# Single swaps in a nanobody against a GNAT acetyltransferase

The target is an acetyltransferase of the GNAT family from Bacillota; the sequence used may cover just one domain.

Target sequence: MVRVATVDDILEIEKIYNEILDYEEQTVSYTNWQKGLYPTVDYARSAIDNNTMFVGEDEDGIYGCVVLNSIQPKEYDNISWVTKAKSSEIMVIHTLCIRPSASGKGKAKIMMEFIEKYSKEQGYKVIRLDTYEGNIPAATLYPKIGYLYVGTTKFHFQNVIWEDLKCFEKSL

Starting nanobody (VHH): QVQLQESGGGLVQPGGSLRLSCAASGSSISDYHLGWYRQPPGKQREWVATIDTDGDTRYADSVKGRFAISRDNAKNTVYLQMNDLKPEDTAVYYCNAQDYLLSSWGQGTQVTVSS

Backbone model:
């Protein structure tokens, strides 16, 4: 199931972040994330305090997490989005994480199904998201579940990392 | 990081009105999504209203039509106009500012709606 995270989940979310960062350090980086910079426990705590952090959980425990809000990076202004909506009608998916040990088992799709249902129930009209261009698994998943690729924009993350982000949308 | 200070709370009778203010310092609010949350006695903190950088607003169903959030970027201040107040609106009200990564919170101001 997918549920709103609480402060009791902070340690497990941090563990998931560190597992992904450590895994990608030893293998290939699909996220382009940087240990010590992003994602961090402070990021998770802020999202929990705003009631915008969600966790996916099964019989083995928490397998993934995601942040959902209406905050769009400024670089989204460079994209010709197909669905026109007020910013308050746009749900943005941030920092979707699946624990490496749970990867490849359809868990991301389960979380995306929840996100779409939840967003529709909350009155949102469209979902927007981006992924690092080197994140081939993510860029493969989103079209399969009905997301439209709408463009790529450059992003200077925290004035440290330049990256190209592929942007996707789906009307609800 | 932006610092936030709420004011304007107090005791009011049912059906009355209050205007809360939240003064920001340390940074301009122009790049922040701003919000109000509240914590009723003995309950978890709950979302009340949000105003984004473009001025678009969202409200919790329990306050829709009675409360209005606004922002004045020139005065570095966000407001919550509360009308037709009910006893269930009694809570500590918190101002919130969010950017892409993190959020900041004020210290809270008490609103009490009682006869």
């Amino acid at each position: 199931m997918v549920r709103v995270a609480t402060v009791d989940d902070i340690l497990e979310i941090e563990k998931i972040y560190n597992e992904i960062l450590d895994y990608e350090e030893q293998t290939v980086s699909y996220t382009n994330w940087q240990k010590g910079l992003y994602p961090t426990v402070d990021y998770a705590r802020s999202a929990i305090d705003n009631n915008t952090m969600f966790v996916g959980e099964d019989e083995d425990g928490i397998y993934g997490c995601v942040v959902l809000n209406s905050i769009q990076p400024k670089e989204y202004d460079n994209i010709s989005w197909v669905t026109k909506a007020k910013s308050s009608e746009i749900m943005v998916i941030h920092t979707l994480c699946i624990r490496p040990s749970a990867s490849g088992k359809g868990k991301a799709k389960i979380m995306m199904e929840f996100i779409e249902k939840y967003s529709k129930e909350q009155g949102y009209k469209v979902i927007r998201l981006d992924t690092y261009e080197g994140n081939i698994p993510a860029a493969t998943l989103y079209p399969k579940i009905g997301y439209l690729y709408v463009g790529t924009t450059k992003f200077h993350f925290q004035n440290v990392i330049w990256e190209d982000l592929k942007c996707f949308e789906k009307s609800l | 990081q932006v610092q936030l200070q709420e004011s304007g709370g107090g005791l009011v009778q049912p059906g009355g009105s209050l205007r809360l203010s939240c003064a920001a310092s340390g940074s301009s609010i122009s790049d922040y999504h701003l919000g109000w949350y509240r914590q009723p006695p003995g309950k978890q903190r709950e979302w009340v209203a949000t105003i984004d950088t473009d001025g678009d607003t969202r409200y919790a169903d329990s306050v829709k039509g009675r409360f209005a959030i606004s922002r004045d970027n020139a005065k570095n201040t966000v407001y919550l106009q509360m009308n037709d107040l009910k006893p269930e609106d009694t809570a500590v009200y918190y101002c919130n500012a969010q950017d892409y990564l993190l959020s900041s919170w004020g210290q809270g101001t008490q609103v009490t709606v009682s006869s």

The site on the target includes a polar helical stretch from D42 to N50, a loop from S70 to P73, a patch around S87, S88 and Y124, and an aromatic group that includes Y38, F155 and F157.

All structures and outcomes here are computed rather than measured, so every effect on binding is a prediction. Each round makes one swap in the parent, the best nanobody so far. Numbering runs sequentially along each chain and follows no antibody scheme.

## Round 1: D31Y

D31Y, in CDR1, ranks far worse than the parent. The aspartate forms a salt bridge with target K74, whereas the tyrosine variant cannot be placed reliably on the target. Lost charge or added bulk could be responsible.

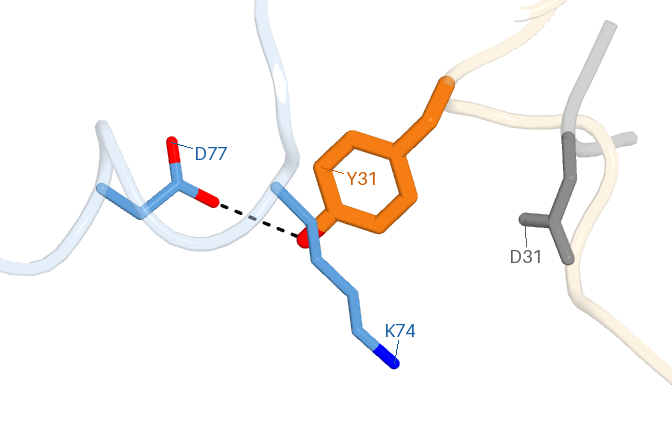
D31Y beside target K74 and D77, with the old side chain in gray, the new one in orange and target residues in blue. Here and below, any dashes link polar atoms that lie close in one sampled model; only those that persist from model to model count as bonds in the text.

## Round 2: Q98L

With Q98L, in CDR3, predicted affinity decreases. Glutamine hydrogen-bonds to target N50 and rests against both N50 and I71. Leucine, having no polar group, keeps only the I71 contact, which suggests that the amide matters. The salt bridge from binder D31 to target K74 also disappears.

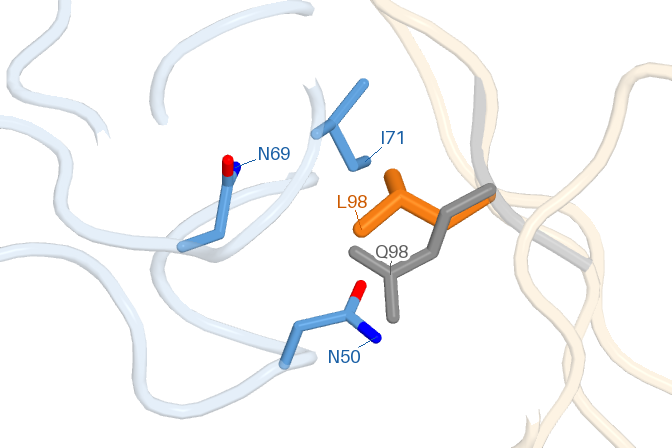
Q98L with target N50, N69 and I71.

## Round 3: D99N

The CDR3 swap D99N underperforms in silico. Both side chains only graze target I71, so the local contacts do not explain the drop. Binder D31 again loses its salt bridge, hinting at an indirect effect on how the loops sit.

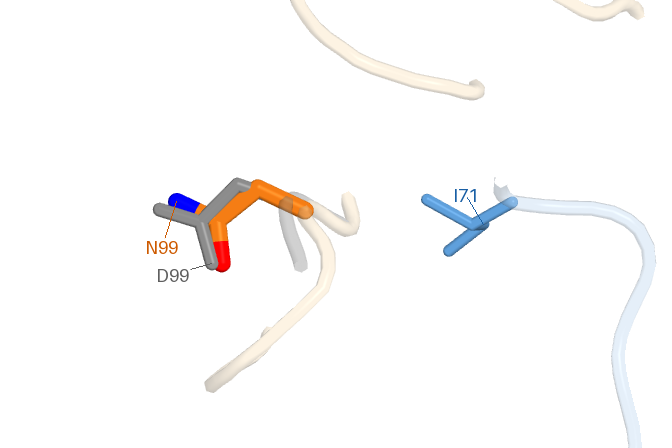
D99N next to target I71.

## Round 4: H33W

The H33W variant, altered in CDR1, is expected to be a much weaker binder. Histidine lies against target I71, and with tryptophan no dependable binding mode emerges. The double ring may be too large for this space.

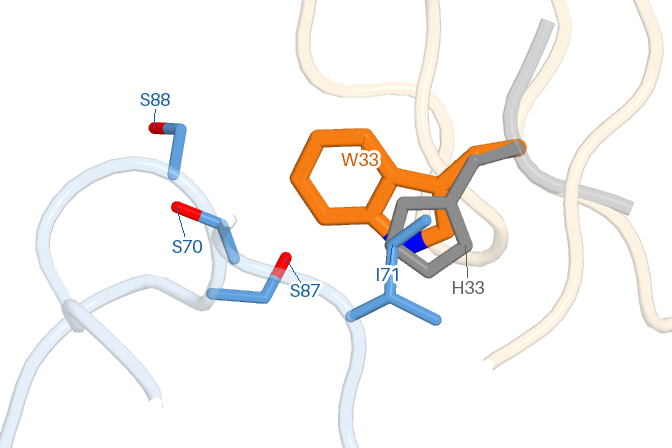
H33W among target S70, I71, S87 and S88.

## Round 5: L102G

L102G, in CDR3, sharply decreases predicted affinity. Leucine leans on target D42, while the glycine variant has no well-defined position on the target. Glycine both removes the side chain and frees the backbone, so it may unsettle the loop.

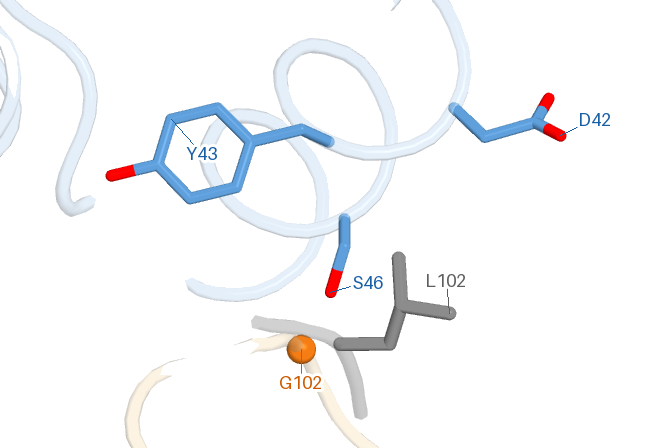
L102G with target D42, Y43 and S46.

## Round 6: Q98Y

Q98Y, in CDR3, ranks much worse. The parent's glutamine touches target N50 and I71, but the complex with tyrosine is too uncertain to interpret. Taken with Q98L, this suggests a need for a side chain that is both slim and polar.

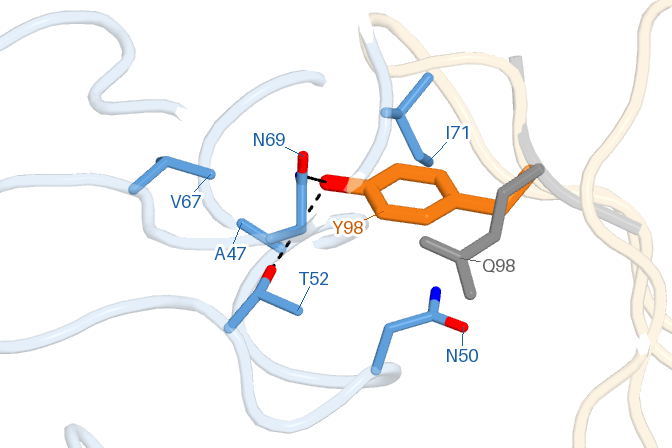
Q98Y amid target A47, N50, T52, V67, N69 and I71.

## Round 7: Y100Q

Y100Q, in CDR3, leaves predicted affinity about the same, and the parent stays. Tyrosine contacts target P73, H94 and F155. Glutamine keeps only P73, while binder L101 picks up target Y43. The ring appears dispensable, or the new contact offsets its loss.

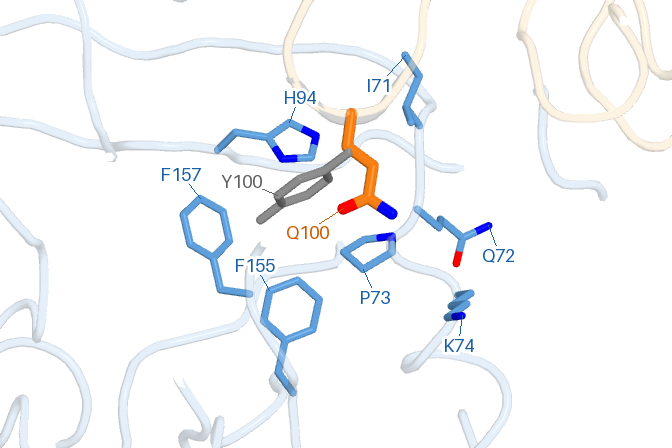
Y100Q with nearby target residues, including P73, H94 and F155.

## Round 8: S103L

S103L, in CDR3, underperforms heavily in silico. Serine hydrogen-bonds to target N50, and the leucine variant finds no convincing fit. A larger, nonpolar side chain cannot make that bond and probably crowds the target's helix.

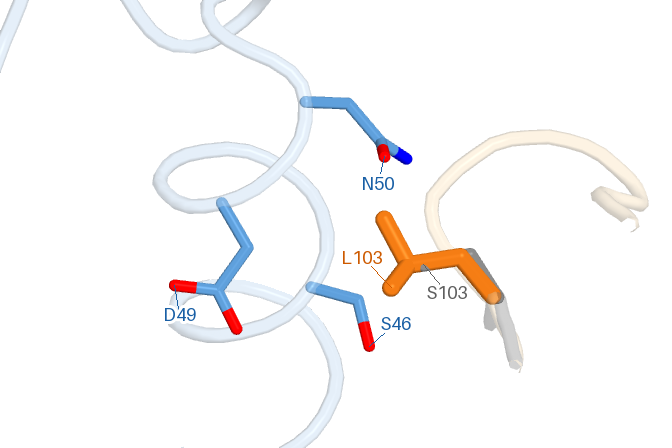
S103L laid onto the parent's pose, beside target S46, D49 and N50.

## Round 9: D52M

D52M, in CDR2, ranks better and becomes the parent. Aspartate hydrogen-bonds to target S87; methionine instead settles against target S70, and binder D54 takes over bonding to S87. A flexible, uncharged side chain may be easier to bury here.

The gain comes despite the loss of binder D56's bond to the target S87 backbone, binder R58's packing against target S88, and binder D31's salt bridge. That bridge therefore seems inessential, and its loss alone may not explain the earlier setbacks.

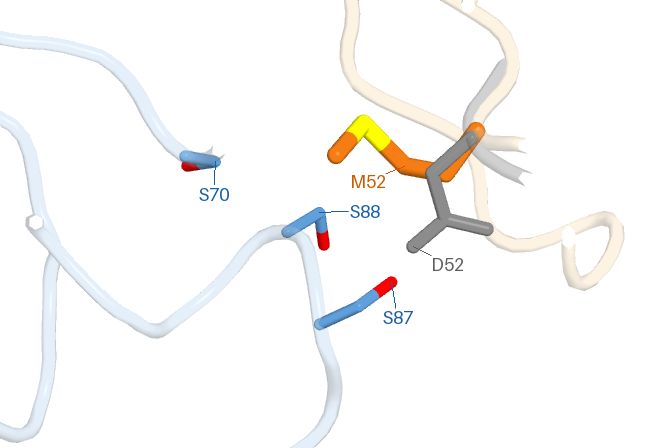
D52M with target S70, S87 and S88.

## Round 10: L101R

Predicted affinity decreases steeply with L101R, in CDR3. Leucine nestles among target Y38, Y43, F157 and Q158. Arginine still reaches the aromatic residues but loses Q158. The likely cost is placing a charge in largely hydrophobic surroundings.

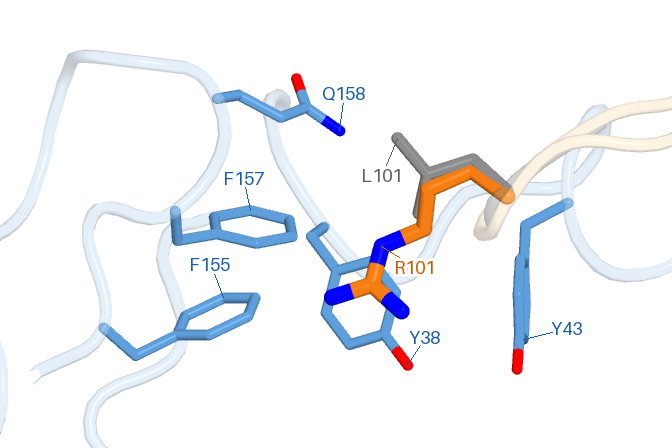
L101R among target Y38, Y43, F155, F157 and Q158.

## Round 11: D54T

The CDR2 swap D54T ranks far worse. Aspartate supplies the hydrogen bond to target S87 gained in round 9, and with threonine the nanobody's placement becomes unreliable. A neutral, branched side chain may fail to reproduce that bond or the loop's turn.

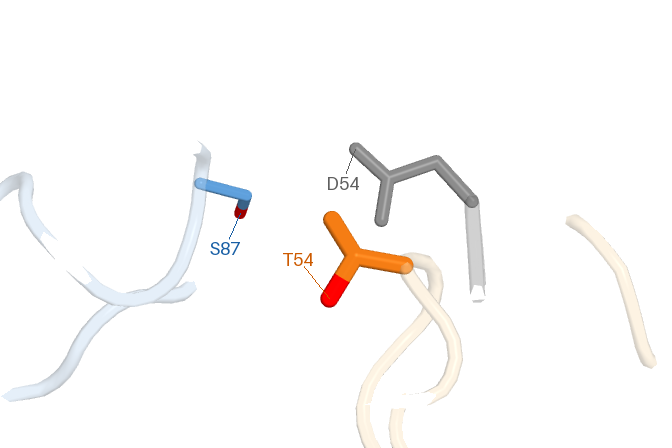
D54T next to target S87.

## Round 12: S103D

S103D, in CDR3, is expected to give a far weaker binder. In this parent, serine hydrogen-bonds to target S46 and N50, and its backbone also bonds to S46. Aspartate yields no trustworthy complex. Since leucine fails too, small size seems to matter as well as polarity.

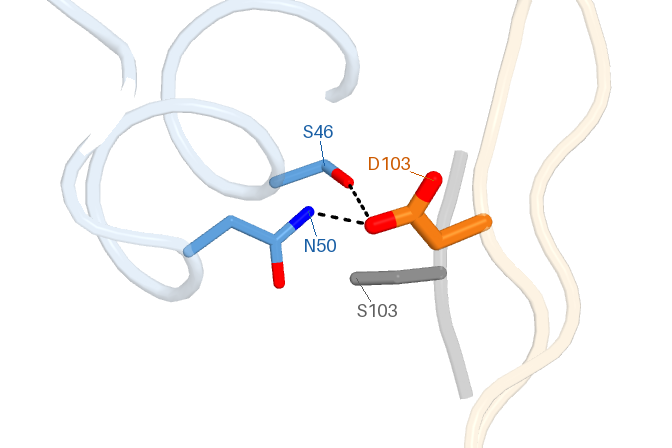
S103D with target S46 and N50.

## Round 13: R58N

R58N, in CDR2, underperforms by a wide margin in silico. Arginine hydrogen-bonds to the target backbone at S88 and Q122 and lies against Y124. Asparagine, apparently too short, merely brushes S88. The losses spread: binder Y37 lets go of target N50, and binder Y100 of target P73.

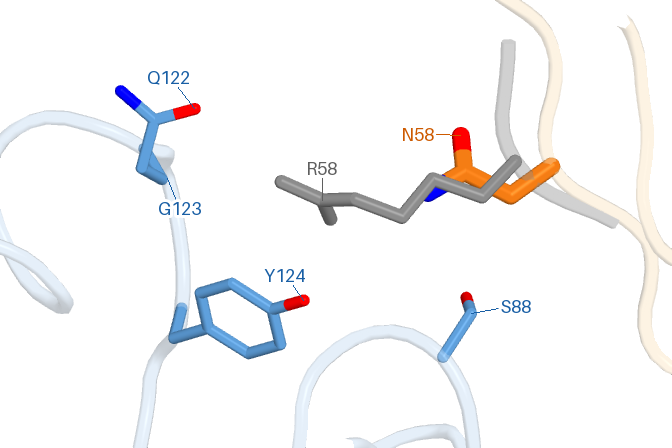
R58N near target S88, Q122, G123 and Y124.

## Round 14: D56S

With D56S, in CDR2, predicted affinity increases, and the swap joins D52M in the parent. Like aspartate, serine touches target K86 and hydrogen-bonds to the backbone and side chain of S88.

The differences lie elsewhere. Binder M52 gains contact with target S88, and binder D54 adds packing and a backbone bond at target S87, while binder L102 loses target D42. A smaller, neutral residue may let CDR2 sit more snugly.

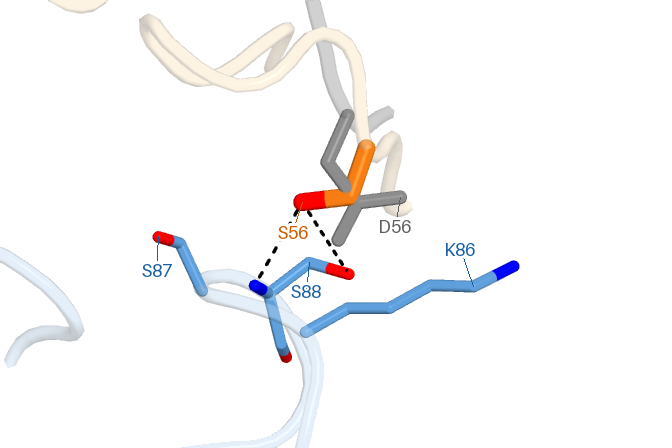
D56S beside target K86, S87 and S88.

## Round 15: N96S

N96S, in CDR3, ranks worse. Asparagine hydrogen-bonds to target N50, whereas serine makes no lasting contact with the target. Its hydroxyl can form such bonds but probably falls short of the distance.

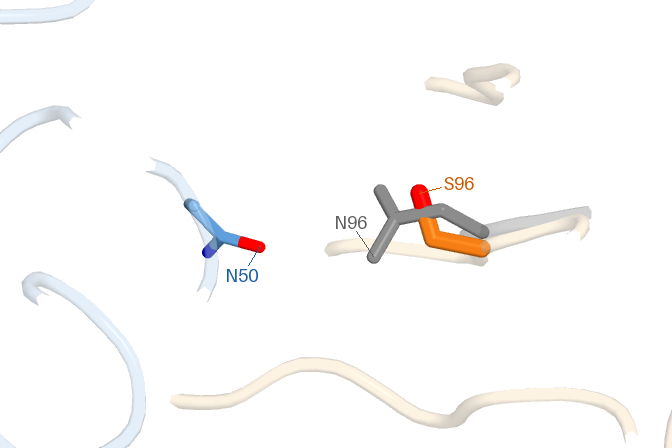
N96S next to target N50.

## Round 16: Y100L

Y100L, in CDR3, outperforms the parent in silico and is carried forward. Leucine keeps tyrosine's contact with target P73 and gives up H94 and F155. Meanwhile binder Q98 regains packing against target N50, and binder L102 against target D42.

A compact hydrophobic residue may suit the proline ring while letting CDR3 settle. Glutamine also touches P73 yet brings no gain, though that comparison uses an earlier parent.

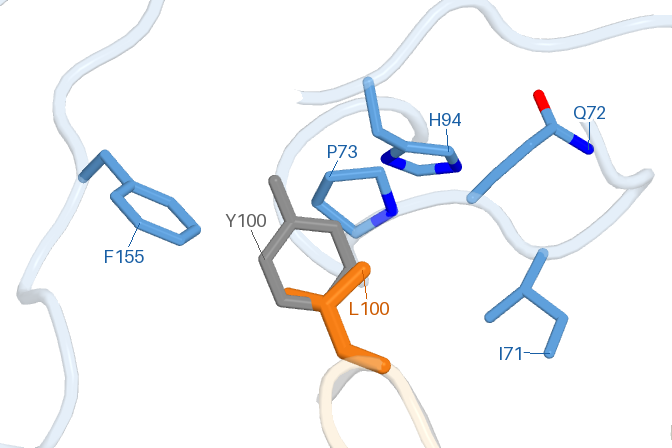
Y100L with target I71, Q72, P73, H94 and F155.

## Round 17: T57D

T57D, in CDR2, ranks about level with the parent and is not kept. Either residue hydrogen-bonds to target S88 through its own backbone, which probably explains why the side chain makes little difference.

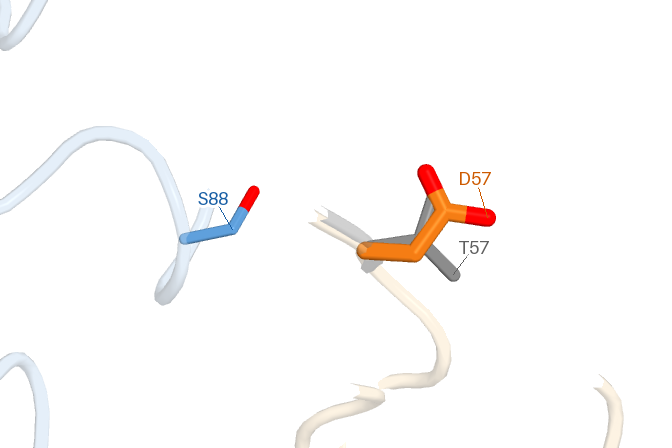
T57D beside target S88.

## D52M+D56S+Y100L

The best design overall is D52M+D56S+Y100L. It ranks far better than the starting nanobody, and its interface is predicted with confidence.

Final sequence: QVQLQESGGGLVQPGGSLRLSCAASGSSISDYHLGWYRQPPGKQREWVATIMTDGSTRYADSVKGRFAISRDNAKNTVYLQMNDLKPEDTAVYYCNAQDLLLSSWGQGTQVTVSS

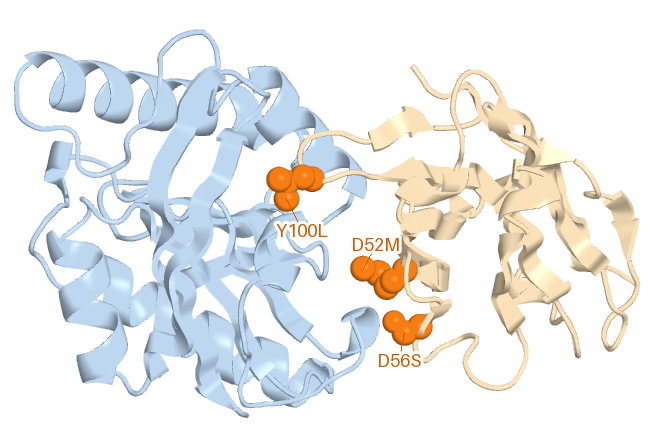
The whole final complex, with the target in pale blue, the binder in pale orange and the side chains changed by D52M+D56S+Y100L as orange spheres.

## What this target wants from a binder

The predictions favor a network of hydrogen bonds around target N50, supplied by binder Y37, N96, Q98 and S103, with W105 packed alongside. Amides do best at positions 96 and 98, and a small serine at 103. Every swap tried at these three positions lowers predicted affinity; Y37 and W105 are untested.

Around target S87 and S88, the favored CDR2 has a flexible, nonpolar methionine at 52, a hydrogen-bonding aspartate at 54, a small neutral serine at 56 and a long arginine at 58. Removing an acid helps at 52 and 56 but hurts at 54, so the preference looks specific to each position. Position 57 bonds through its backbone and accepts threonine or aspartate.

In CDR3, the predictions favor leucines at 100, 101 and 102, facing target P73, the aromatic group and D42 respectively. They argue against arginine at binder position 101, glycine at 102, asparagine at 58 or 99, and large aromatics at 31, 33 or 98. As Y100L suggests, a side chain that touches less of the target can rank better when its neighbors fit more closely.